# Substitutions in a two-helix minibinder against a DUF86 protein

The surface that the binder covered on its target, a DUF86 domain-containing protein from Nitrospinota, was built mostly from helices, with a few loop residues alongside. It mixed aromatic and aliphatic side chains with charged ones, including several arginines and a glutamate.

Target sequence: MASQRTPQIILPHLSWSLARLKEAIEKEDTKYYRGAALQRFRLTYEVALKAIHSFAEQEGNNFLSDESCFQWAEEKQWLKKKPDWISVIQNYNKLKILSGQKFRNNIYNQLQSHYDLLVYMKESMSIALNKKI

Starting binder sequence: SEEREREAERRIEAAYREFMRAYGRAIDRIEETGDLGEAVRLFNAALAEFDRQFFRIRREADA

The predicted pose of the binder on its target:
């Protein structure tokens, strides 16, 4: 039976991907592990957006941009004060479009901050979901 | 070279799309069975395969 993904289905995937990203960030900083961390950030970002959409759809919202998704997550108080989700979006897009070791190194240096933003959001979403149960 | 780097990026993108298909199949298994442990094992296997392809592509491009 085909159905749209719900928060209950997506959040375990987001938790899994965040754990894989954390593991990669914590590995020895080599060209090898740096690349792995960047690809895991790409995956984690995409799953995080799916998670935001899954909650938004339950409230009848269909956001047309990633910016609107994060703005909504901020309105829901799922983000820390003054969250830098703009950098998260920009770095995700740079990984998809632009190549070059300098871009990859610059983004890698921001991964811990991006992880912290996304794991806080995931924890806040989990709390919100559990209140419904 | 720039040409080799662009080819590597194309191959990485293809490998990533293959990974996303495997990821989607694992989600479908959760929806069908409710077995989160199986889904995690499938996610881990798909990610390990992607890592192997990614590192192979990078080594070949850097050679």
């Amino acid at each position: 039976m085909a159905s749209q993904r719900t928060p209950q289905i997506i959040l375990p995937h987001l938790s899994w991907s965040l754990a894989r990203l954390k593991e990669a960030i914590e590995k020895e900083d080599t060209k090898y592990y740096r690349g792995a961390a960047l690809q895991r950030f790409r995956l984690t970002y995409e799953v995080a957006l799916k998670a935001i959409h899954s909650f938004a759809e339950q409230e009848g919202n269909n956001f047309l941009s990633d910016e609107s998704c994060f703005q909504w997550a901020e309105e829901k108080q799922w983000l820390k004060k003054k969250p830098d989700w703009i950098s998260v979006i920009q770095n995700y897009n740079k990984l998809k479009i632009l190549s070059g070791q300098k871009f990859r190194n610059n983004i890698y240096n921001q991964l811990q901050s991006h992880y912290d933003l996304l794991v806080y959001m995931k924890e806040s979403m989990s709390i919100a979901l559990n209140k419904k149960i | 070279s720039e040409e080799r780097e662009r080819e590597a990026e194309r191959r990485i993108e293809a490998a990533y799309r293959e990974f996303m298909r495997a990821y989607g199949r694992a989600i479908d298994r959760i929806e069908e069975t409710g077995d989160l442990g199986e889904a995690v094992r499938l996610f881990n296997a798909a990610l390990a395969e992607f890592d192997r392809q990614f590192f192979r592509i990078r080594r070949e491009a850097d050679a």

All structures and outcomes here were computed rather than measured, and real binding may differ.

The binder had 63 residues. Its first helix faced target residues including R5, H13, R42, L43 and E46, while its second lay against the target's W16, R20 and the stretch from K31 to R40. Each step below made a variant of the incumbent, the best design so far, and was compared with it. Substitutions were carried forward only when the variant became the new incumbent.

## Step 1: Y16→L

Y16→L, in the binder's first helix, was predicted to diminish binding. The tyrosine had rested against target R42 and E46 and hydrogen-bonded to E46, whereas the leucine variant could not be placed reliably on the target. Leucine is shorter and has no hydroxyl, so losing that polar link was a plausible cause.

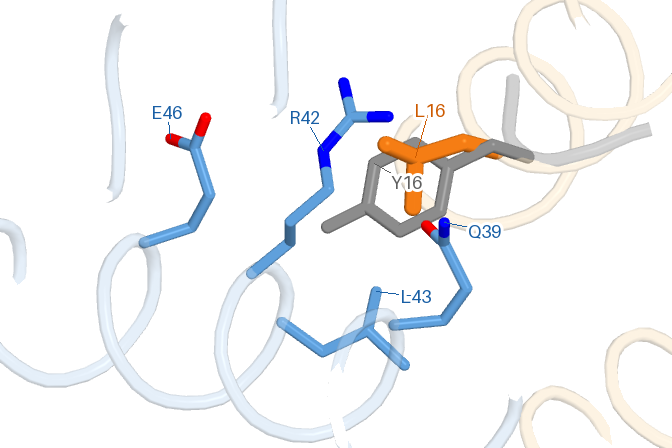
Y16→L beside target Q39, R42, L43 and E46, with the old side chain gray, the new one orange and target residues blue. In every panel, a dashed line is a polar contact in that particular model; the text follows the consensus of the predictions, so the two can differ.

## Step 2: E5→W

Predicted binding was weaker with E5→W, near the start of the first helix. The glutamate had made no consistent contact with the target, and the variant's position was uncertain, so the contacts did not explain the loss.

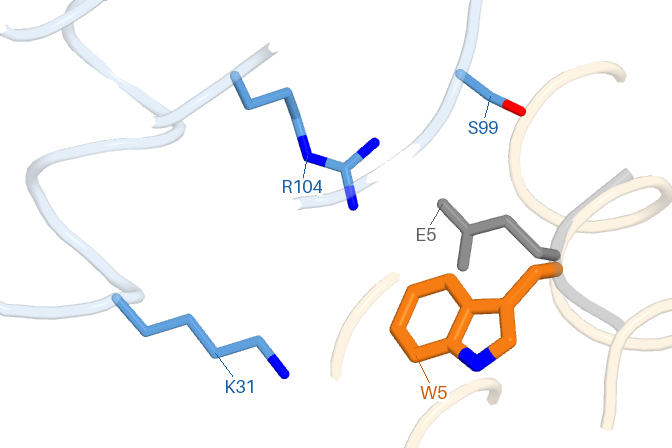
E5→W laid onto the earlier design's pose, with target K31, S99 and R104.

## Step 3: V40→F

V40→F, in the second helix, left predicted binding about the same. Valine had only grazed target W16, while phenylalanine lay against both W16 and P12 of the target. The added contact brought no evident benefit, and valine stayed.

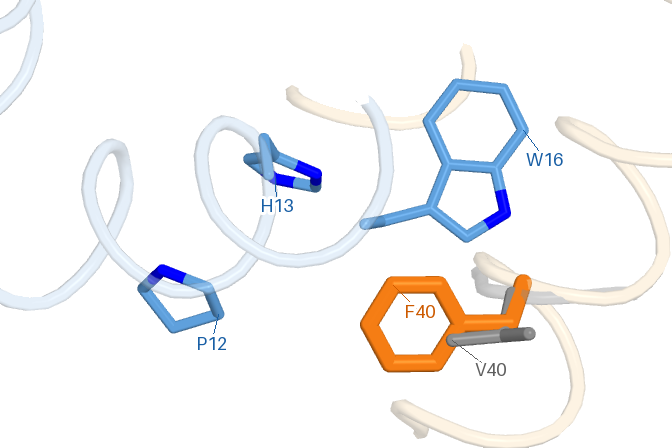
V40→F with target P12, H13 and W16.

## Step 4: E31→R

The charge reversal E31→R weakened predicted binding. At the end of the first helix, the glutamate had touched target I9 and formed a salt bridge with target R5. No dependable bound arrangement emerged for the variant. Placing a positive charge beside R5 probably turned attraction into repulsion.

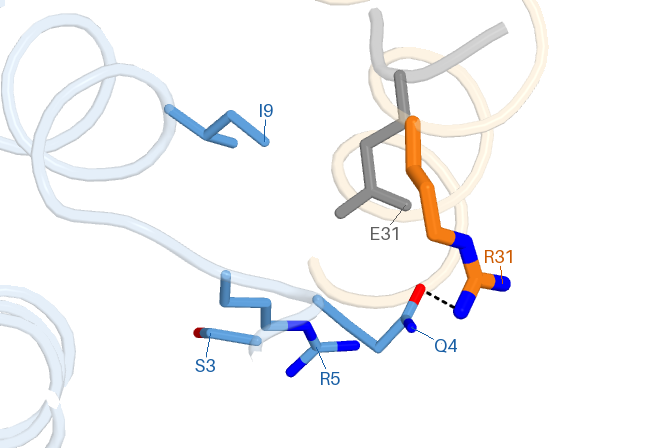
E31→R with target S3, Q4, R5 and I9.

## Step 5: F55→D

Binding was predicted to diminish with F55→D, late in the second helix. The ring had covered target Y32 and A36, and the variant had no well-defined placement. Aspartate is costly to remove from water, which likely made it a poor partner for this largely nonpolar patch.

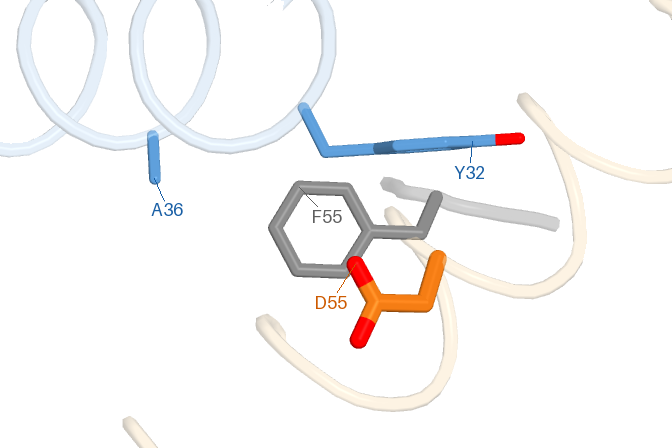
F55→D with target Y32 and A36.

## Step 6: L47→H

With L47→H, predicted binding was far weaker. In the middle of the second helix, leucine had nestled among target W16, R20 and R40, and the histidine variant could not be positioned with confidence. Arginine has a hydrocarbon stem beneath its charged tip, and leucine may have fitted those stems better than a rigid, polar ring could.

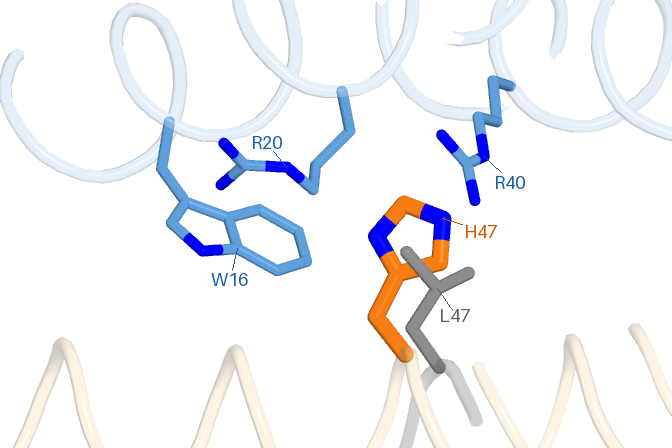
L47→H with target W16, R20 and R40.

## Step 7: F54→I

F54→I was predicted to diminish binding. This second-helix phenylalanine had lain over target G35 and Q39, while the variant's placement was unclear. A flat ring can approach the backbone that glycine leaves exposed, and the starting design may have depended on that fit.

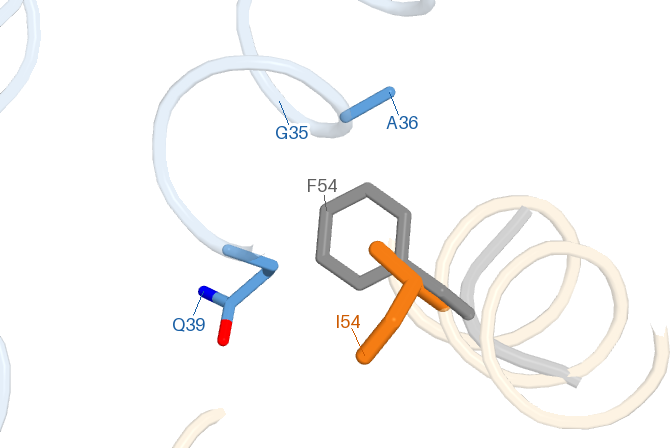
F54→I with target G35, A36 and Q39.

## Step 8: M20→K

M20→K, in the first helix, was predicted to boost binding greatly. Methionine had merely brushed target L43 and E46, but lysine formed a salt bridge with E46, the likely source of the gain. Packing also shifted in the second helix: binder A39 and V40 settled against target W16, while binder N44 and L47 lost touch with it. This variant became the incumbent.

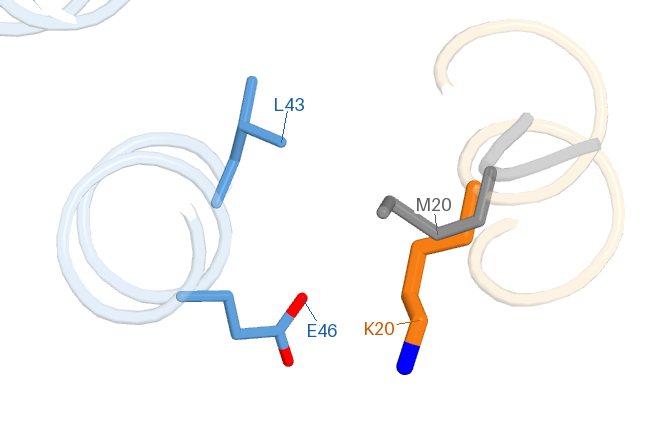
M20→K with target L43 and E46.

## Step 9: Y16→F and F55→R

Together, Y16→F and F55→R made predicted binding much weaker. Binder F16 still met target R42 but lacked the tyrosine's hydrogen bonds to target E46 and the L43 backbone. Binder R55 touched and hydrogen-bonded to target Y32, yet gave up the target's Y33 and A36. Both changes echoed earlier losses at these positions, though their shares could not be separated.

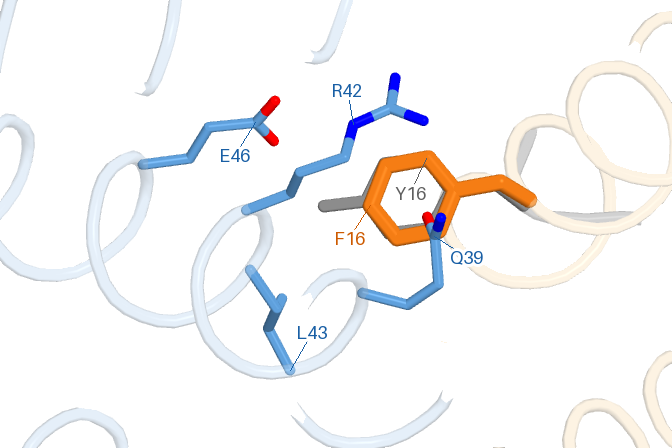
Y16→F with target Q39, R42, L43 and E46.

## Step 10: A39→M

Predicted binding fell with A39→M, in the second helix. Alanine had sat against target W16, whereas methionine reached target P12 and H13. Other contacts came and went, with binder V40 leaving target W16 and binder F43 leaving target L43. The longer side chain may have unsettled this incumbent's packing.

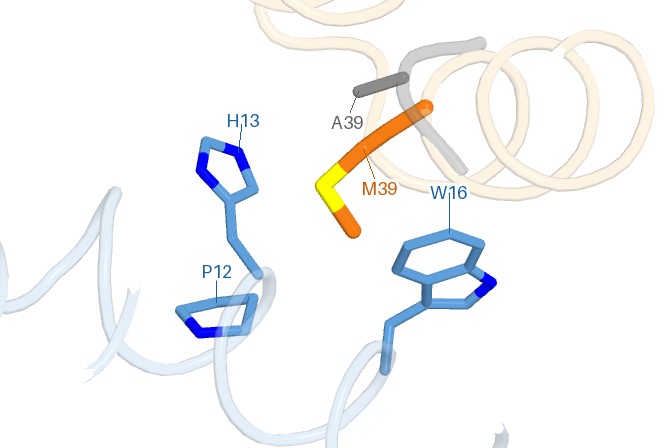
A39→M with target P12, H13 and W16.

## Step 11: Y23→L

Predicted binding was far stronger after Y23→L, in the first helix. Both side chains lay against target H13 and L43, so the contacts alone did not account for the gain. Perhaps the smaller, wholly nonpolar leucine fitted that space more easily. The new incumbent carried K20 and L23.

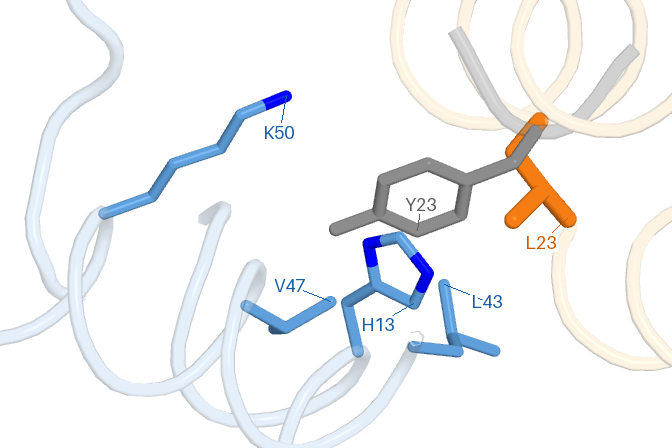
Y23→L with target H13, L43, V47 and K50.

## Step 12: G24→E and R59→F

The pair G24→E and R59→F made little difference to predicted binding. Where glycine had scarcely reached target R5, glutamate formed salt bridges with target R5 and K50. Binder position 59 only skimmed target Y32 with either side chain. Exposed salt bridges compete with water and may have added little here. Neither substitution was kept.

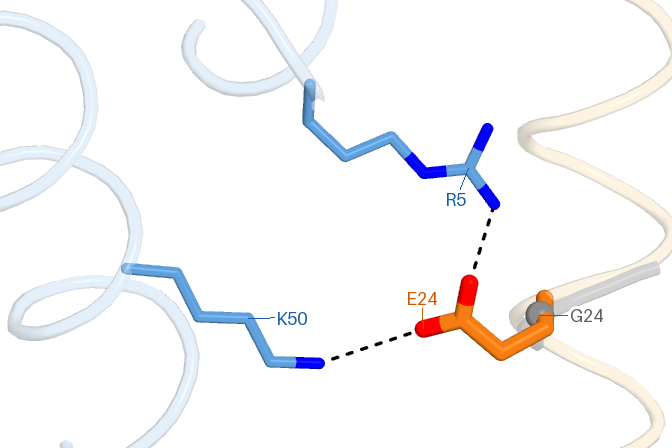
G24→E with target R5 and K50.

## Step 13: I27→L and D51→Y

Predicted binding held roughly level with I27→L and D51→Y. In the first helix, leucine retained isoleucine's contacts with target R5 and H13. In the second, tyrosine replaced a salt bridge to target R40 with a hydrogen bond, and rested on target A36 and R40. This may have been an even trade, and the incumbent stood.

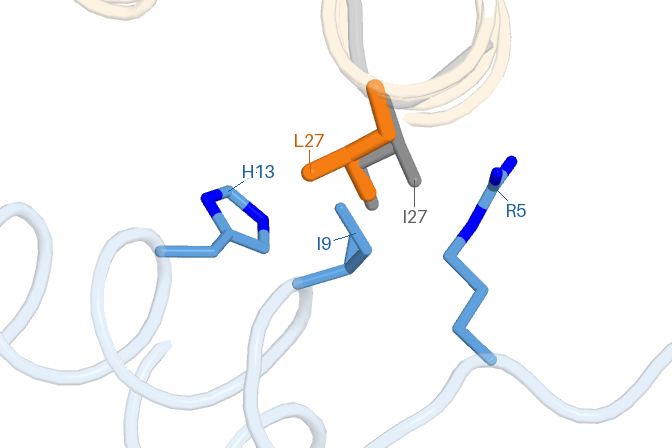
I27→L with target R5, I9 and H13.

## Step 14: L23→P and I30→Q

Combining L23→P with I30→Q was predicted to diminish binding. Proline kept contact with target L43 but exchanged target H13 for V47. Glutamine hydrogen-bonded to H13 instead of covering target I9, and binder E31 lost its salt bridge to target R5. Proline's tendency to distort helices and the loss of nonpolar packing were both plausible causes.

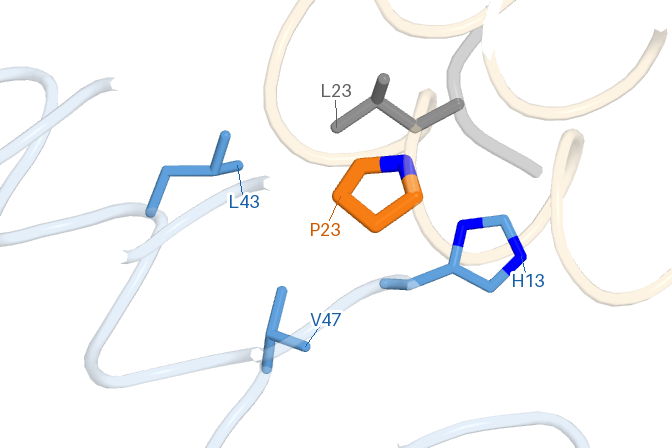
L23→P with target H13, L43 and V47.

## Step 15: I27→L and I30→F

Combining I27→L with I30→F was predicted to boost binding. Leucine again preserved the contacts with target R5 and H13, while phenylalanine extended the packing from target I9 to P12 as well. That wider nonpolar coverage was a reasonable explanation, although neither substitution was tested alone. Both joined K20 and L23 in the incumbent.

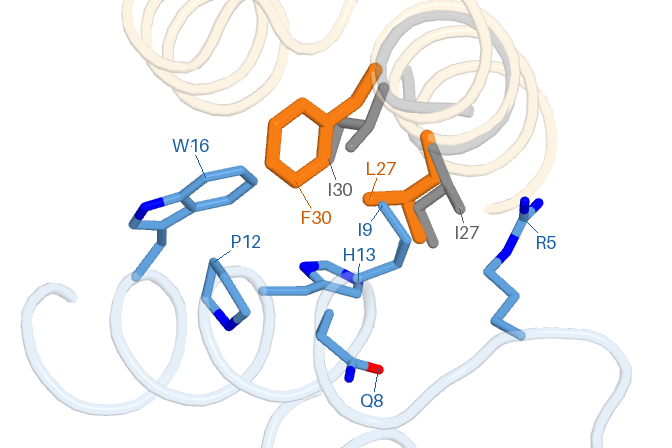
I27→L and I30→F with target R5, Q8, I9, P12, H13 and W16.

## Step 16: R58→N

R58→N, near the end of the second helix, left predicted binding essentially unchanged. Asparagine kept the contact with target Y32 and removed a positive charge close to target R104. Any repulsion there had apparently cost little, and the substitution was not carried forward.

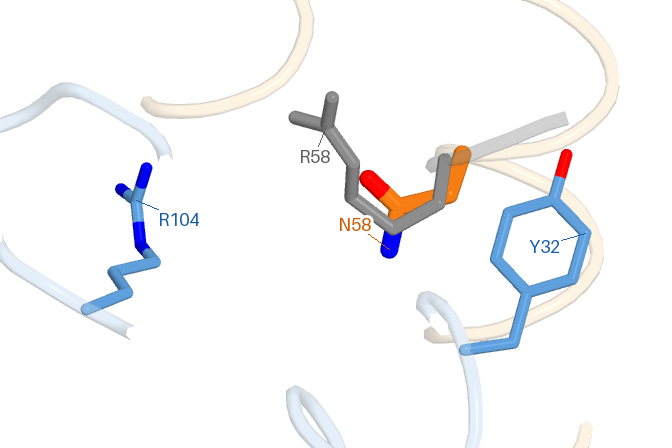
R58→N with target Y32 and R104.

## Step 17: F55→M

With F55→M, predicted binding was similar to the incumbent's. Methionine still lay against target Y32 and Y33, though no longer against A36. A flexible hydrophobic side chain thus seemed an adequate stand-in for the ring, but it offered no advantage and phenylalanine remained.

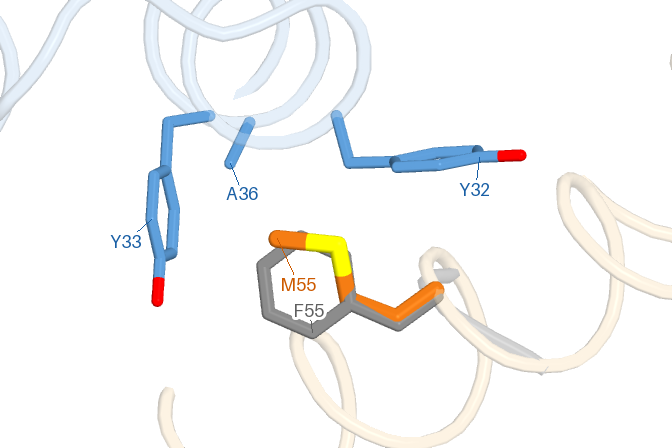
F55→M with target Y32, Y33 and A36.

## Step 18: A39→M

Made on the current incumbent, A39→M had no clear effect on predicted binding and was not kept. Methionine again left target W16 for P12, but this time binder F43 held on to target L43, and binder L23 gained contact with W16. The contrast with step 10 suggested that the cost of a substitution depended on its neighbours.

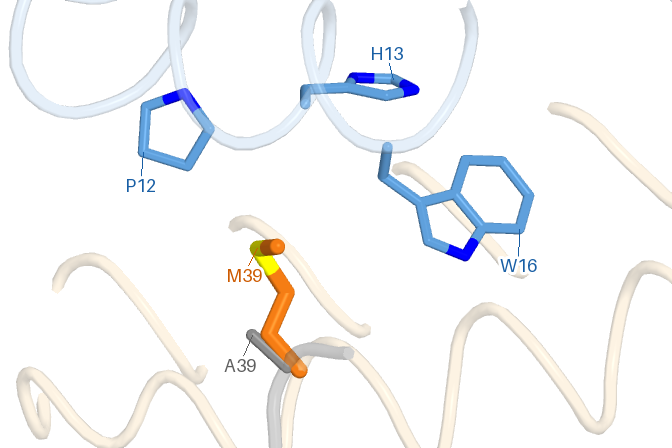
A39→M with target P12, H13 and W16.

## Step 19: E31→L and F54→T

E31→L and F54→T together left predicted binding about where it was, and the incumbent stayed. Leucine touched target I9 but could not form the salt bridge with target R5. Threonine made no lasting contact where the ring had covered target G35, A36 and Q39.

Unlike arginine in step 4, leucine brought no repelling charge. The tolerance of threonine was harder to explain given step 7, though the substitutions gathered since then may have made the ring less necessary.

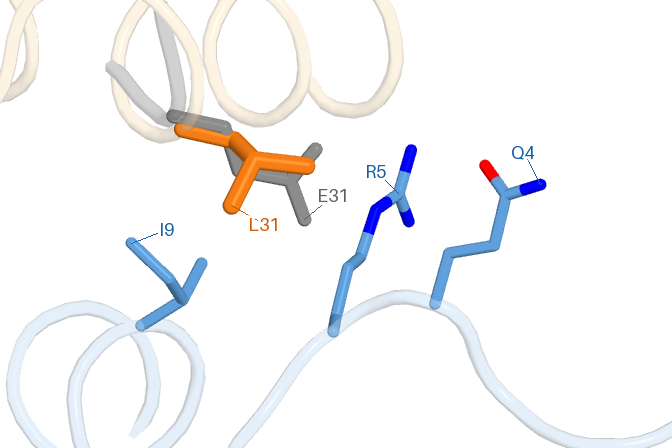
E31→L with target Q4, R5 and I9.

## The final design: M20→K, Y23→L, I27→L and I30→F

The best design overall was the incumbent from step 15. Its predicted binding was far stronger than that of the starting design, and its interface was modelled with confidence.

Final binder sequence: SEEREREAERRIEAAYREFKRALGRALDRFEETGDLGEAVRLFNAALAEFDRQFFRIRREADA

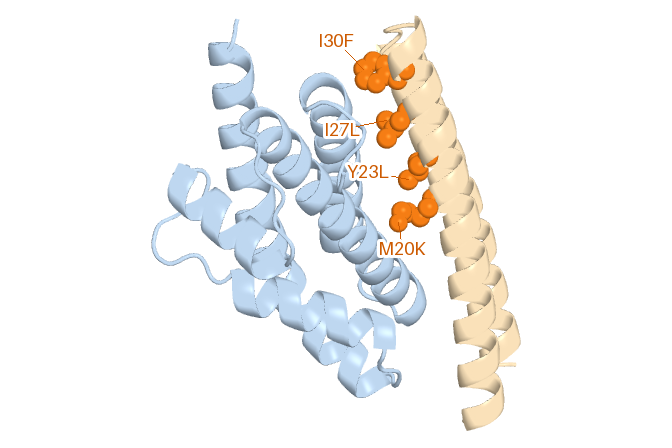
The whole final complex, with the target pale blue, the binder pale orange and the side chains that differ from the start as orange spheres.

## What this target wanted from a binder

On the binder's first helix, the predictions favored polar partners for target E46: a tyrosine at position 16 to donate a hydrogen bond, and a lysine at 20 to form a salt bridge. Further along they favored hydrophobic side chains, with leucine at 23 against target L43, and the pairing of leucine at 27 with phenylalanine at 30 over target R5, I9, P12 and H13. Acidic binder residues at 28 and 31 complemented target R5, although a neutral residue at 31 was tolerated in one paired variant.

On the second helix, the predictions favored leucine at 47 against target R20 and R40, and phenylalanine or methionine at 55 against target Y32 and Y33. Phenylalanine at 54 mattered in the starting design but appeared dispensable later. Binder F43 lay among target H13, W16, R20 and L43, but was never varied.

The changes to avoid, by these predictions, were removing the tyrosine at binder position 16, or placing arginine at 31, histidine at 47, aspartate at 55 or tryptophan at 5. Proline at 23, glutamine at 30 and arginine at 55 were suspect, though seen only in pairs. Extra bulk at 39 or 40 reached new target residues without strengthening predicted binding.